The target was cellulose synthase subunit D from Kerstersia.

Target sequence: MEAKFVQYFRELQSEVSVRPLLEAFGNALSEQLGVADARVFARRVGQSFAESQPLGEATTLDALQNQMNLFWSQLKWGQTTLEETAGALRIVHRFSPLVAALGEKSASWSPAFLEGVYQQWFLSLRLDPRLMVKQASDIDVTGSVEFRLERAAQQAPARSPGLFR

Starting minibinder sequence: MEPSEEALEEYRRRADYLMENADKMTLEEIEEGIERIDRFMKENGIPHSIKFFFFKLFKESEIREKLQ

Predicted complex (target, then binder):
Amino acid sequence: MEAKFVQYFRELQSEVSVRPLLEAFGNALSEQLGVADARVFARRVGQSFAESQPLGEATTLDALQNQMNLFWSQLKWGQTTLEETAGALRIVHRFSPLVAALGEKSASWSPAFLEGVYQQWFLSLRLDPRLMVKQASDIDVTGSVEFRLERAAQQAPARSPGLFR
Amino acid sequence: MEPSEEALEEYRRRADYLMENADKMTLEEIEEGIERIDRFMKENGIPHSIKFFFFKLFKESEIREKLQ
């Protein structure tokens, strides 16, 4: 069977509903891992996801937000607002389907997936890794959650990063 | 309101100068430079460049830690 036909069949199968499977996985992870371990796992999955899903070109924060939202709208995974605040970037993700898909118990850990996604997208834009994306609010019933990109709680004596892109 | 091409060029010149010369400046000089560029951007409706924004975030965090 040619690779083109194999890819076609894989695409057809990906259109079946996998929601009951995702909920079973989410519930099992919630039961078998502590919250901290589940967050580490989810963050790593988010990093891998973002590596496989590079954004289009952007040189301004507005363009970056637009690229993120083109991607999210294709998946129907909500939308992102990027906002400068004093000493941080505020990242608001609205209408994420994570908790609905992975089960209610995942609310405590599944937003770390988005931490990983945003962190990796910023690293691909040459962000200094001493600046970290961290969840800054609980995810609410609509699937909305806030993160902040700011310096981790460690000393960083280094000079500013060089040019990027 | 979209910024003029002249304002965009001036922004790039100021941002590039600060980023290229930060090694030779005190943290106070860098902070003042960032503030002046921020004011110029706001006055002219210039969107944040990703490059300058990441530089600014990192430098502002460094300044906060060293003001002890």
């Amino acid at each position: 069977m040619e690779a083109k036909f194999v890819q076609y069949f894989r695409e057809l199968q990906s259109e079946v509903s996998v929601r009951p499977l995702l909920e079973a996985f989410g519930n099992a992870l919630s039961e078998q891992l502590g919250v901290a371990d589940a967050r580490v796992f989810a963050r790593r999955v988010g990093q891998s996801f973002a590596e496989s899903q590079p954004l289009g070109e952007a040189t301004t924060l507005d363009a970056l937000q637009n690229q993120m939202n083109l991607f999210w709208s294709q998946l129907k995974w909500g939308q992102t607002t990027l906002e400068e605040t004093a000493g941080a970037l505020r990242i608001v993700h609205r209408f994420s389907p994570l908790v609905a898909a992975l089960g209610e118990k995942s609310a405590s850990w599944s937003p770390a997936f988005l931490e990983g996604v945003y962190q990796q997208w910023f690293l691909s834009l040459r962000l200094d890794p001493r600046l970290m994306v961290k969840q800054a609010s609980d995810i609410d019933v609509t699937g909305s959650v806030e993160f902040r990109l700011e310096r981790a709680a460690q000393q960083a004596p280094a000079r500013s990063p060089g040019l990027f892109r | 309101m979209e910024p003029s091409e002249e304002a965009l060029e001036e922004y790039r010149r100021r941002a590039d100068y600060l980023m290229e010369n930060a090694d030779k400046m005190t943290l106070e000089e860098i902070e003042e430079g960032i503030e002046r560029i921020d004011r110029f951007m706001k006055e002219n409706g210039i969107p944040h460049s990703i490059k300058f924004f990441f530089f600014k975030l990192f430098k502002e965090s460094e300044i906060r830690e060293k003001l002890q």

All structures and effects described here were computed, not measured, and the designs were judged at their modelled binding interface.

The mutant F52W+K56L+E62M was predicted to bind far worse than the starting design. All three sites lay in the binder's third helix, where F52 had made no steady target contact, E62 had grazed target R151, and K56 had formed a salt bridge with target E84. Leucine cannot supply that charge, but the mutant could not be placed reliably on the target, so the cause remained uncertain.

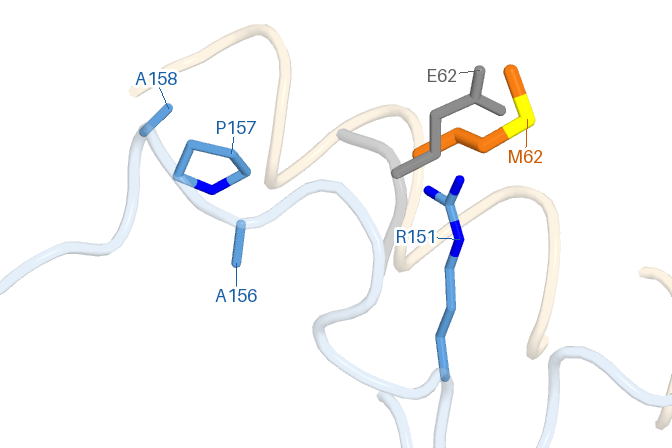
Binder mutation E62M near target R151, A156, P157 and A158, with the old side chain in gray, the new one in orange and target residues in blue. These views use one predicted model apiece and draw its polar contacts as dashes; the text follows the consensus of the predictions, so the two can differ.

F54W+K56H+S61E was also predicted to be severely damaging. In the starting binder, still the incumbent (the best design so far), F54 rested against hydrophobic target residues F122, L125, L127 and L149, and S61 against target R151. No dependable complex emerged. Histidine, being mostly uncharged, may have been a poor substitute for lysine opposite target E84.

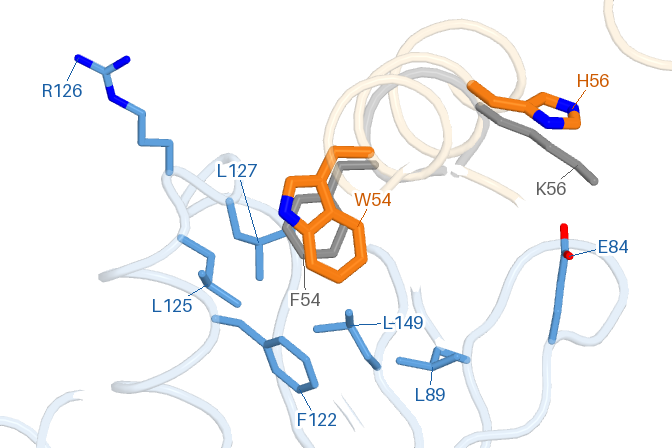
Binder mutations F54W and K56H with target E84, L89, F122, L125, L127 and L149.

F54W+L57I+F58Y was predicted to bind better and became the incumbent. Binder W54 retained contact with target F122, L127 and L149 and hydrogen-bonded to the backbone of L125, while binder I57 added target L131 to the leucine's contacts with G87, A88 and L149. Binder Y58 gave up target D128, kept R130 and L131, reached R151 and hydrogen-bonded to R130. Nearby, binder E60 and R64 gained hydrogen bonds to the target backbone at G87 and A86, respectively, although E60 also came close to the like-charged target E84. Aromatic rings bearing polar groups plausibly suited this mixed surface, but no single mutation could be credited.

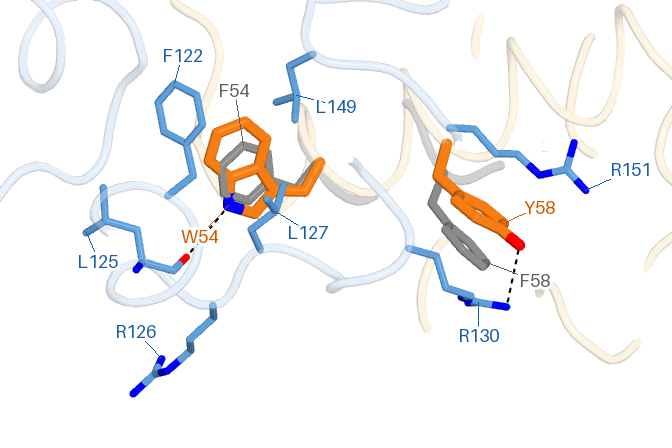
Binder mutations F54W and F58Y with target F122, L125, L127, R130, L149 and R151.

H48K was predicted to be tolerated, with no clear gain, and was not retained. In the loop before the binder's third helix, the lysine preserved the backbone hydrogen bond with target L61 and turned a hydrogen bond to target E84 into a salt bridge. Its packing against L61 was lost, as was that of binder I50 against target L125, perhaps offsetting the charge pair.

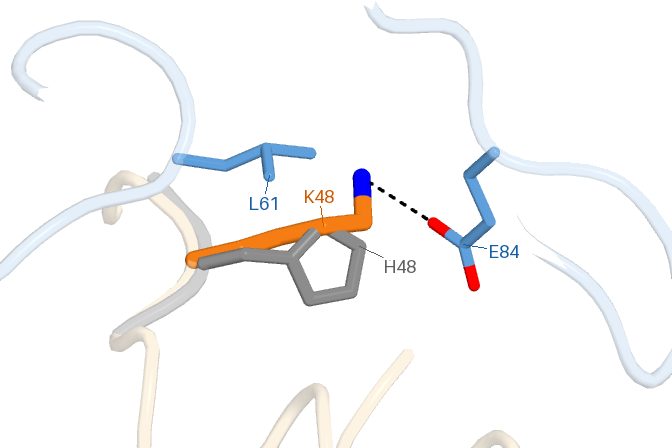
Binder mutation H48K with target L61 and E84.

Binding was predicted to be worse for I57L+S61A+E65D. Binder A61 still touched target R151, and D65 maintained the salt bridge to it. However, leucine at binder position 57 lost target G87 and L131, and binder E60 and R64 lost their hydrogen bonds to the target backbone. This suggested that the β-branched isoleucine seated the helix more snugly, though the other mutations may have contributed.

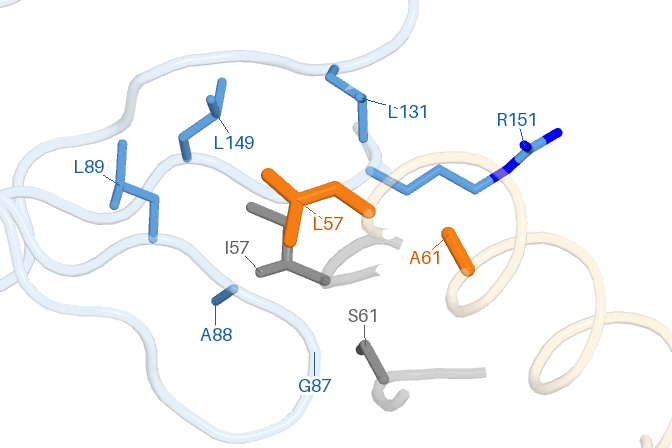
Binder mutations I57L and S61A with target G87, A88, L89, L131, L149 and R151.

E65R, near the end of the same helix, was predicted to be damaging. It replaced the salt bridge to target R151 with two neighboring positive charges. A new hydrogen bond to the backbone of target A152 apparently did not compensate for the repulsion.

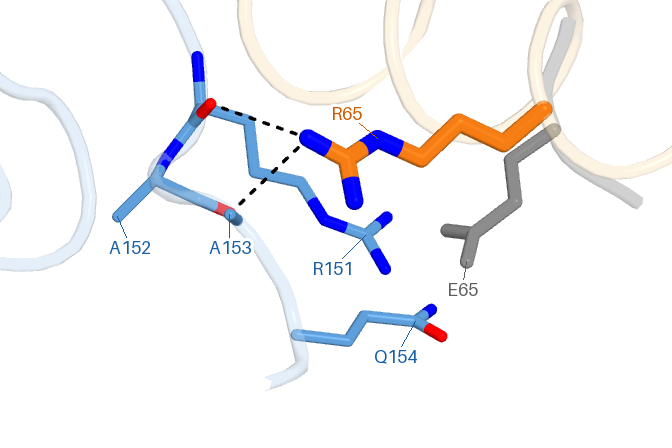
Binder mutation E65R with target R151, A152, A153 and Q154.

The K56E mutant was predicted to bind far worse than the incumbent. Its glutamate faced target E84, turning attraction into repulsion, and binder I50 and I57 lost contact with target L125 and L149, respectively. This single mutation pointed to a need for positive charge at position 56, consistent with the earlier mutants carrying leucine or histidine there.

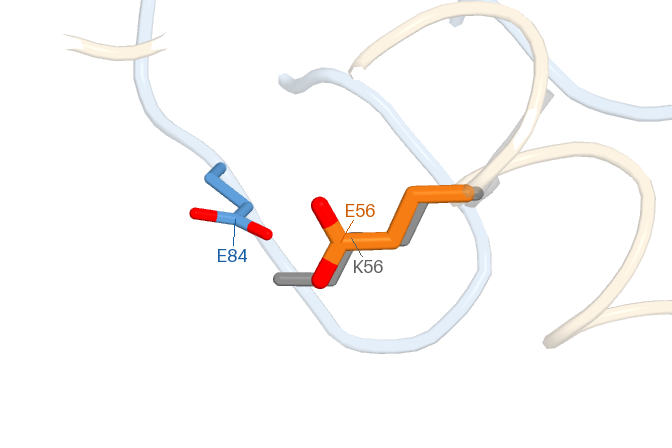
Binder mutation K56E with target E84.

For H48F+F53Y+E65I, the predicted damage was large, and the binding arrangement could not be established. Phenylalanine could not reproduce binder H48's hydrogen bond to target E84, nor isoleucine binder E65's salt bridge to target R151. Tyrosine added a hydroxyl where binder F53 had met target L61, E84 and L89. Any of these changes could have contributed.

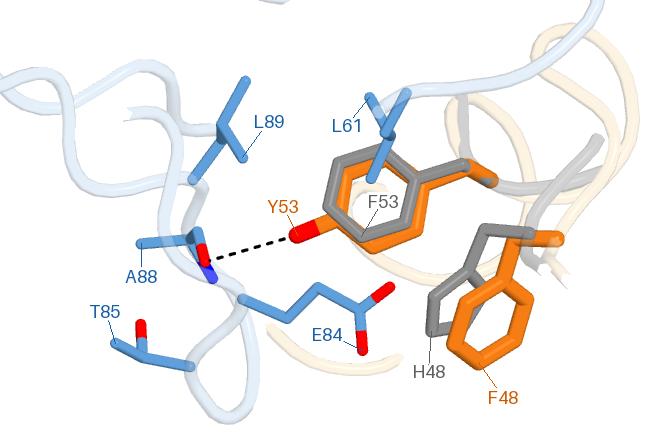
Binder mutations F53Y and H48F with target L61, E84, T85, A88 and L89.

H48K+W54L+Y58A was predicted to bind worse. Binder K48 again paired with target E84, but L54 lacked the tryptophan's contact with target L149 and its hydrogen bond to the L125 backbone. Binder A58 touched only target L131, abandoning R130 and R151, and binder I57 also lost target L149. Because H48K alone had been neutral, shrinking one or both aromatic residues was the likelier cause.

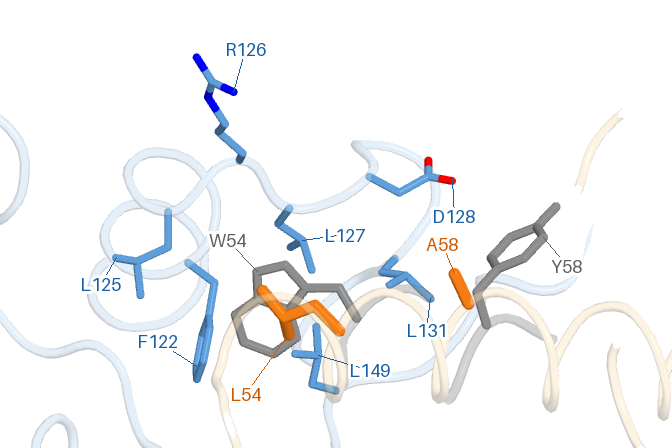
Binder mutations W54L and Y58A with target F122, L125, L127, D128, L131 and L149.

H48K+S49N+S61G was predicted to be advantageous, and all three mutations were carried forward. Binder K48 formed its salt bridge with target E84 while staying against L61. In the same loop, N49 hydrogen-bonded to the backbone of target T59, which the serine had only brushed. Binder G61 made little contact with target R151, but Y58 gained a hydrogen bond to that arginine; I50 lost target L125. Given the neutral result for H48K, the gain probably involved N49, G61 or the combination.

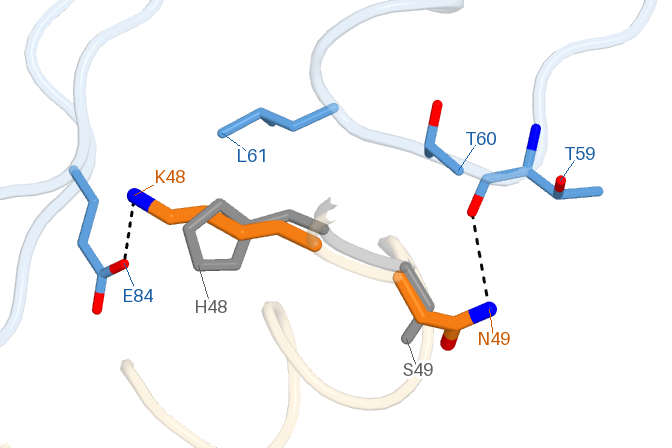
Binder mutations H48K and S49N with target T59, T60, L61 and E84.

With F53L, binding was predicted to be better, and this mutant became the incumbent. The leucine kept the ring's contacts with target L61 and E84 but not L89. Binder I57, one helical turn away, now reached target L89 and E150, although binder N49 lost its hydrogen bond to target T59. The smaller side chain may have let the helix settle more favorably against the target's strands.

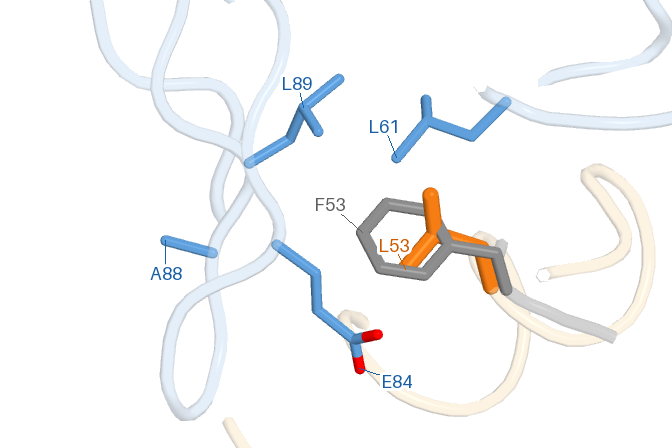
Binder mutation F53L with target L61, E84, A88 and L89.

K48Y+I50N+Y58Q was predicted to be strongly damaging. Binder Y48 offered target E84 a hydrogen bond in place of a salt bridge. At the start of the third helix, binder N50 hydrogen-bonded to the backbone of target A58 and L61 but lost the isoleucine's packing against A58 and L64. Binder Q58 kept a hydrogen bond to target R151 while losing the one to R130 and the contact with L131. The new polar bonds seemed insufficient to replace the lost packing and charge pairing.

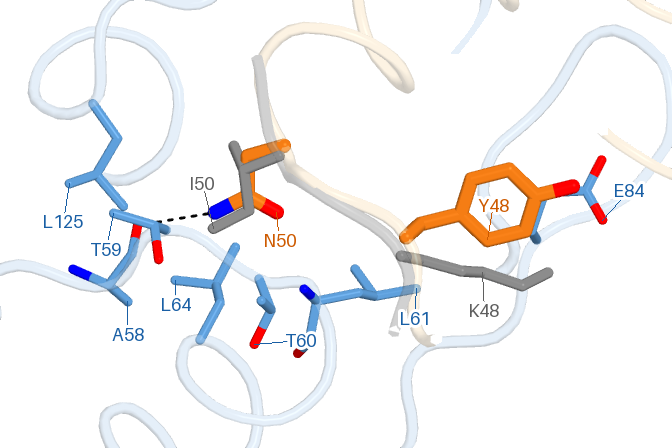
Binder mutations I50N and K48Y with target A58, T59, T60, L61, L64 and E84.

R12Q was predicted to bind about as well as the incumbent and was not kept. Neither arginine nor glutamine at this site in the binder's first helix made steady contact with the target, which probably explained the indifference.

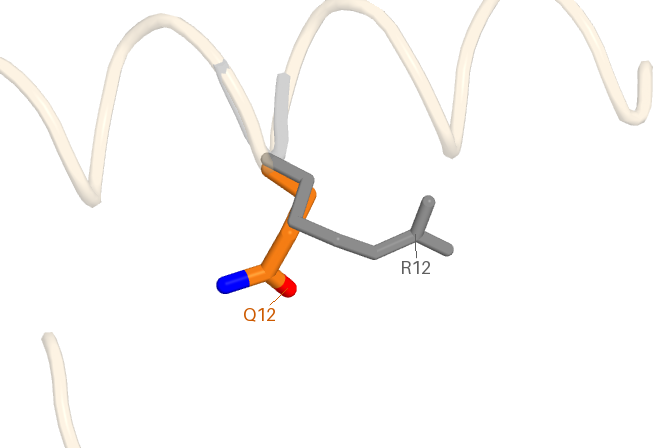
Binder mutation R12Q, with no target residue close enough to be drawn.

Predicted binding was likewise essentially unchanged by I46V, and the incumbent stood. This conservative mutation lay in the binder loop leading to the interface, but neither side chain engaged the target consistently.

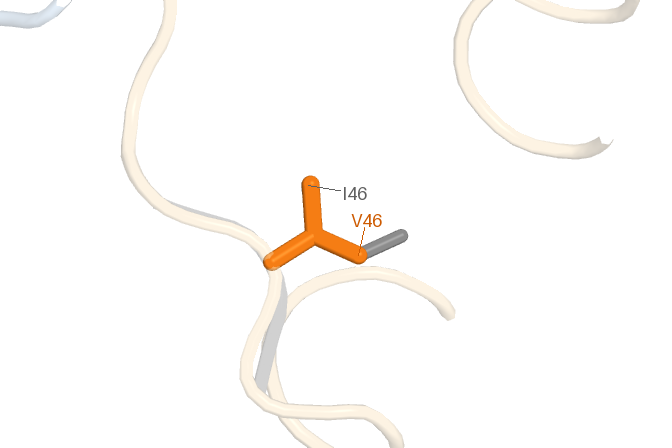
Binder mutation I46V, with no target residue near enough to be shown.

W54V was predicted to be tolerated but did not displace the incumbent. The valine lost target F122, L149 and the hydrogen bond to the L125 backbone, kept L127, and picked up D128 and L131. Binder I50 and L53 gained contacts with target L127 and L89, respectively. This repacking may have compensated for the missing ring, and it suggested that the earlier W54L+Y58A pairing had suffered more from losing the tyrosine.

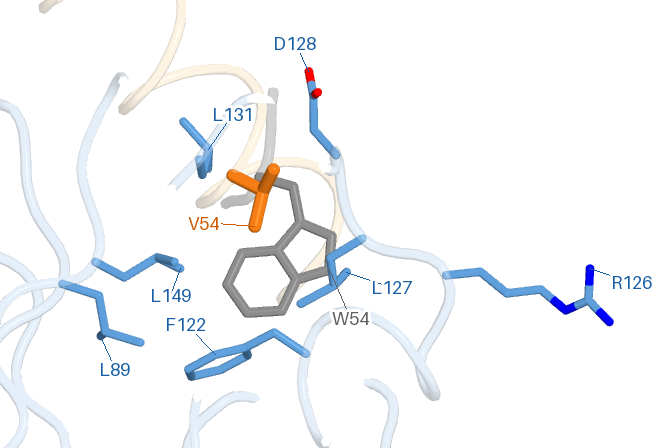
Binder mutation W54V with target L89, F122, L127, D128, L131 and L149.

The mutant L53F+K56P+E60D was predicted to bind far worse, and no trustworthy complex was obtained. It reversed the favorable F53L mutation and shortened binder E60, which had hydrogen-bonded to the backbone of target G87. Proline removed the charge facing target E84 and would be expected to disrupt the binder helix, making K56P a likely but unproven cause.

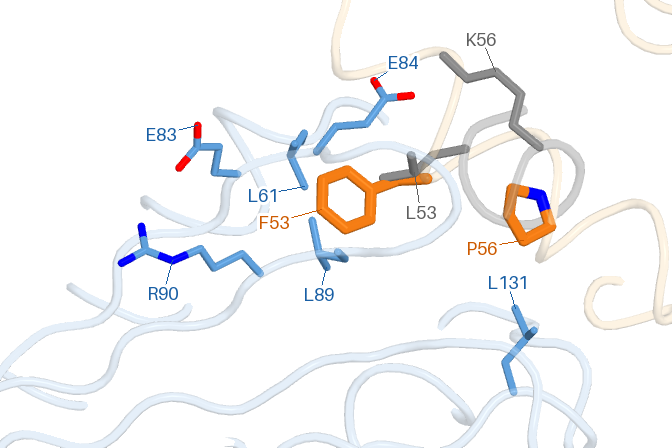
Binder mutations L53F and K56P, overlaid on the earlier design's pose, with target L61, E83, E84, L89 and R90.

L53Y+G61K+E65I was predicted to be heavily damaging. Binder Y53 reached target L89 and hydrogen-bonded to the A88 backbone, K61 formed a salt bridge with target E150, and N49 regained its bond to target T59. Against these gains, binder I65 lost the salt bridge to target R151, I57 lost target L89 and E150, and W54 lost its bond to target L125. A ring at position 53 may have crowded I57, and the added lysine lay against the like-charged R151.

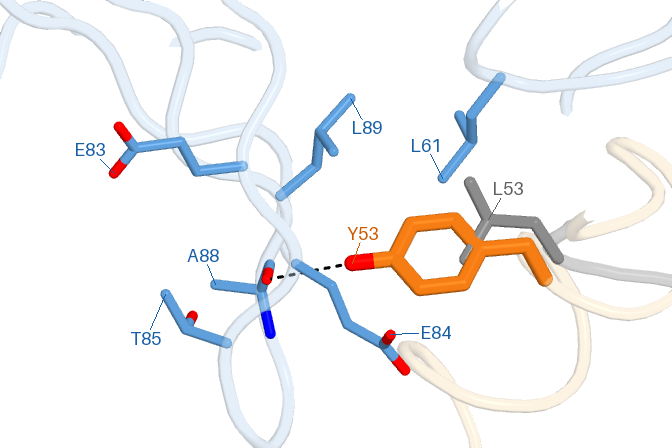
Binder mutation L53Y with target L61, E84, T85, A88 and L89.

I50M alone was predicted to make binding far worse. Binder I50 had nestled among target A58, T59, T60 and L64, with a backbone hydrogen bond to T59. The mutant's position on the target was too uncertain for its contacts to explain the result. Since methionine is also hydrophobic, the compact, branched shape of isoleucine probably mattered.

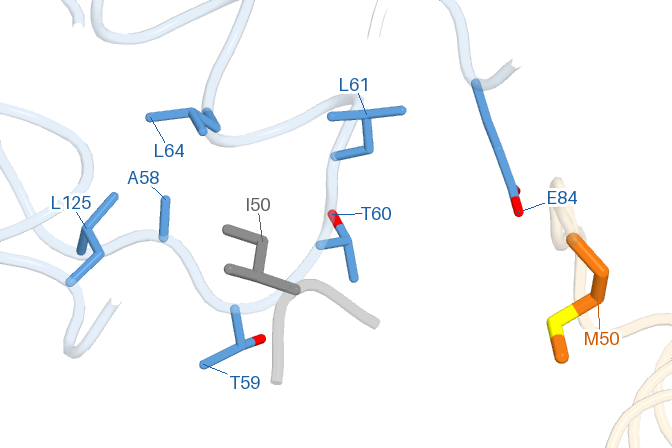
Binder mutation I50M, overlaid on the earlier design's pose, with target A58, T59, T60, L61 and L64.

Much worse binding was predicted for L53F+W54L+Y58A. Binder F53 regained target L89, while I57 again lost L89 and E150. Binder L54 touched only target F122 and L127, and binder A58 met target D128 and L131 but could not hydrogen-bond to R130 or R151. The mutant thus combined two changes that had already appeared unfavorable: a ring at position 53 and the paired truncation at 54 and 58.

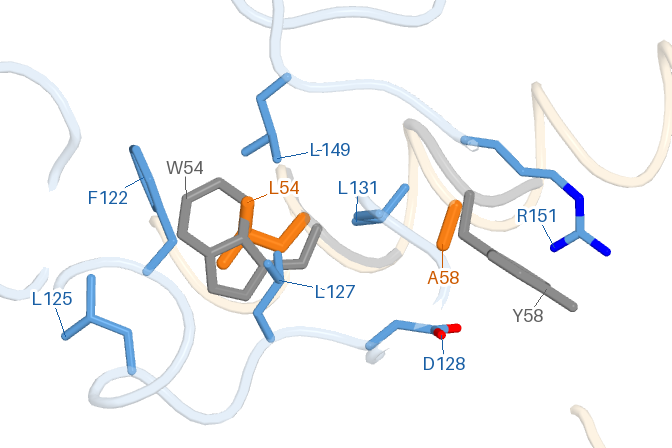
Binder mutations W54L and Y58A with target F122, L125, L127, D128, L131, L149 and R151.

The best design overall carried H48K+S49N+F53L+F54W+L57I+F58Y+S61G. It was predicted to bind far better than the starting design, and its interface was modelled with confidence.

Final sequence: MEPSEEALEEYRRRADYLMENADKMTLEEIEEGIERIDRFMKENGIPKNIKFLWFKIYKEGEIREKLQ

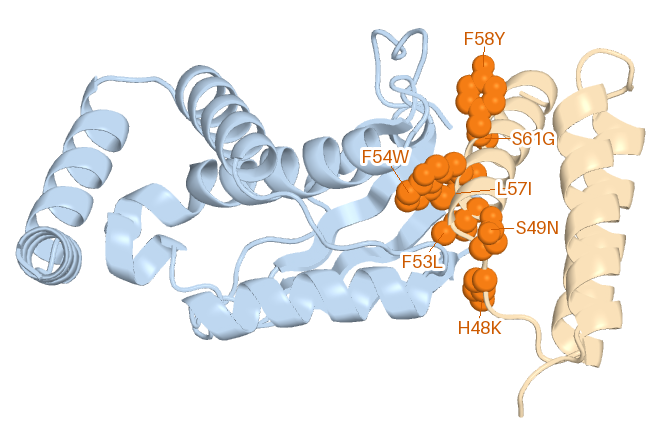
The whole final complex, with the target in pale blue, the binder in pale orange and the side chains that differ from the start as orange spheres.

For this target, the predictions favored a binder helix with a closely fitted hydrophobic face, entered from a loop whose residue 48 hydrogen-bonded to the backbone of target L61. They favored isoleucine at binder position 50, against target A58, T59, T60 and L64, and leucine rather than a ring at 53, beside target L61 and E84. The best design placed isoleucine at 57, over target G87, A88, L89 and L131, and tyrosine at 58, hydrogen-bonded to target R130 and R151, although neither position was tested alone. Position 54, facing target L127 and its neighbors, accepted valine as well as tryptophan.

The predictions also favored complementary charges: lysine at binder position 56 opposite target E84, and glutamate at 65 opposite target R151. Lysine and histidine served about equally at 48. The changes to avoid were reversing either charge pair, putting methionine at 50 and, on the evidence of combined mutants, making 50 polar, introducing proline into the helix or removing the aromatic side chain at 58.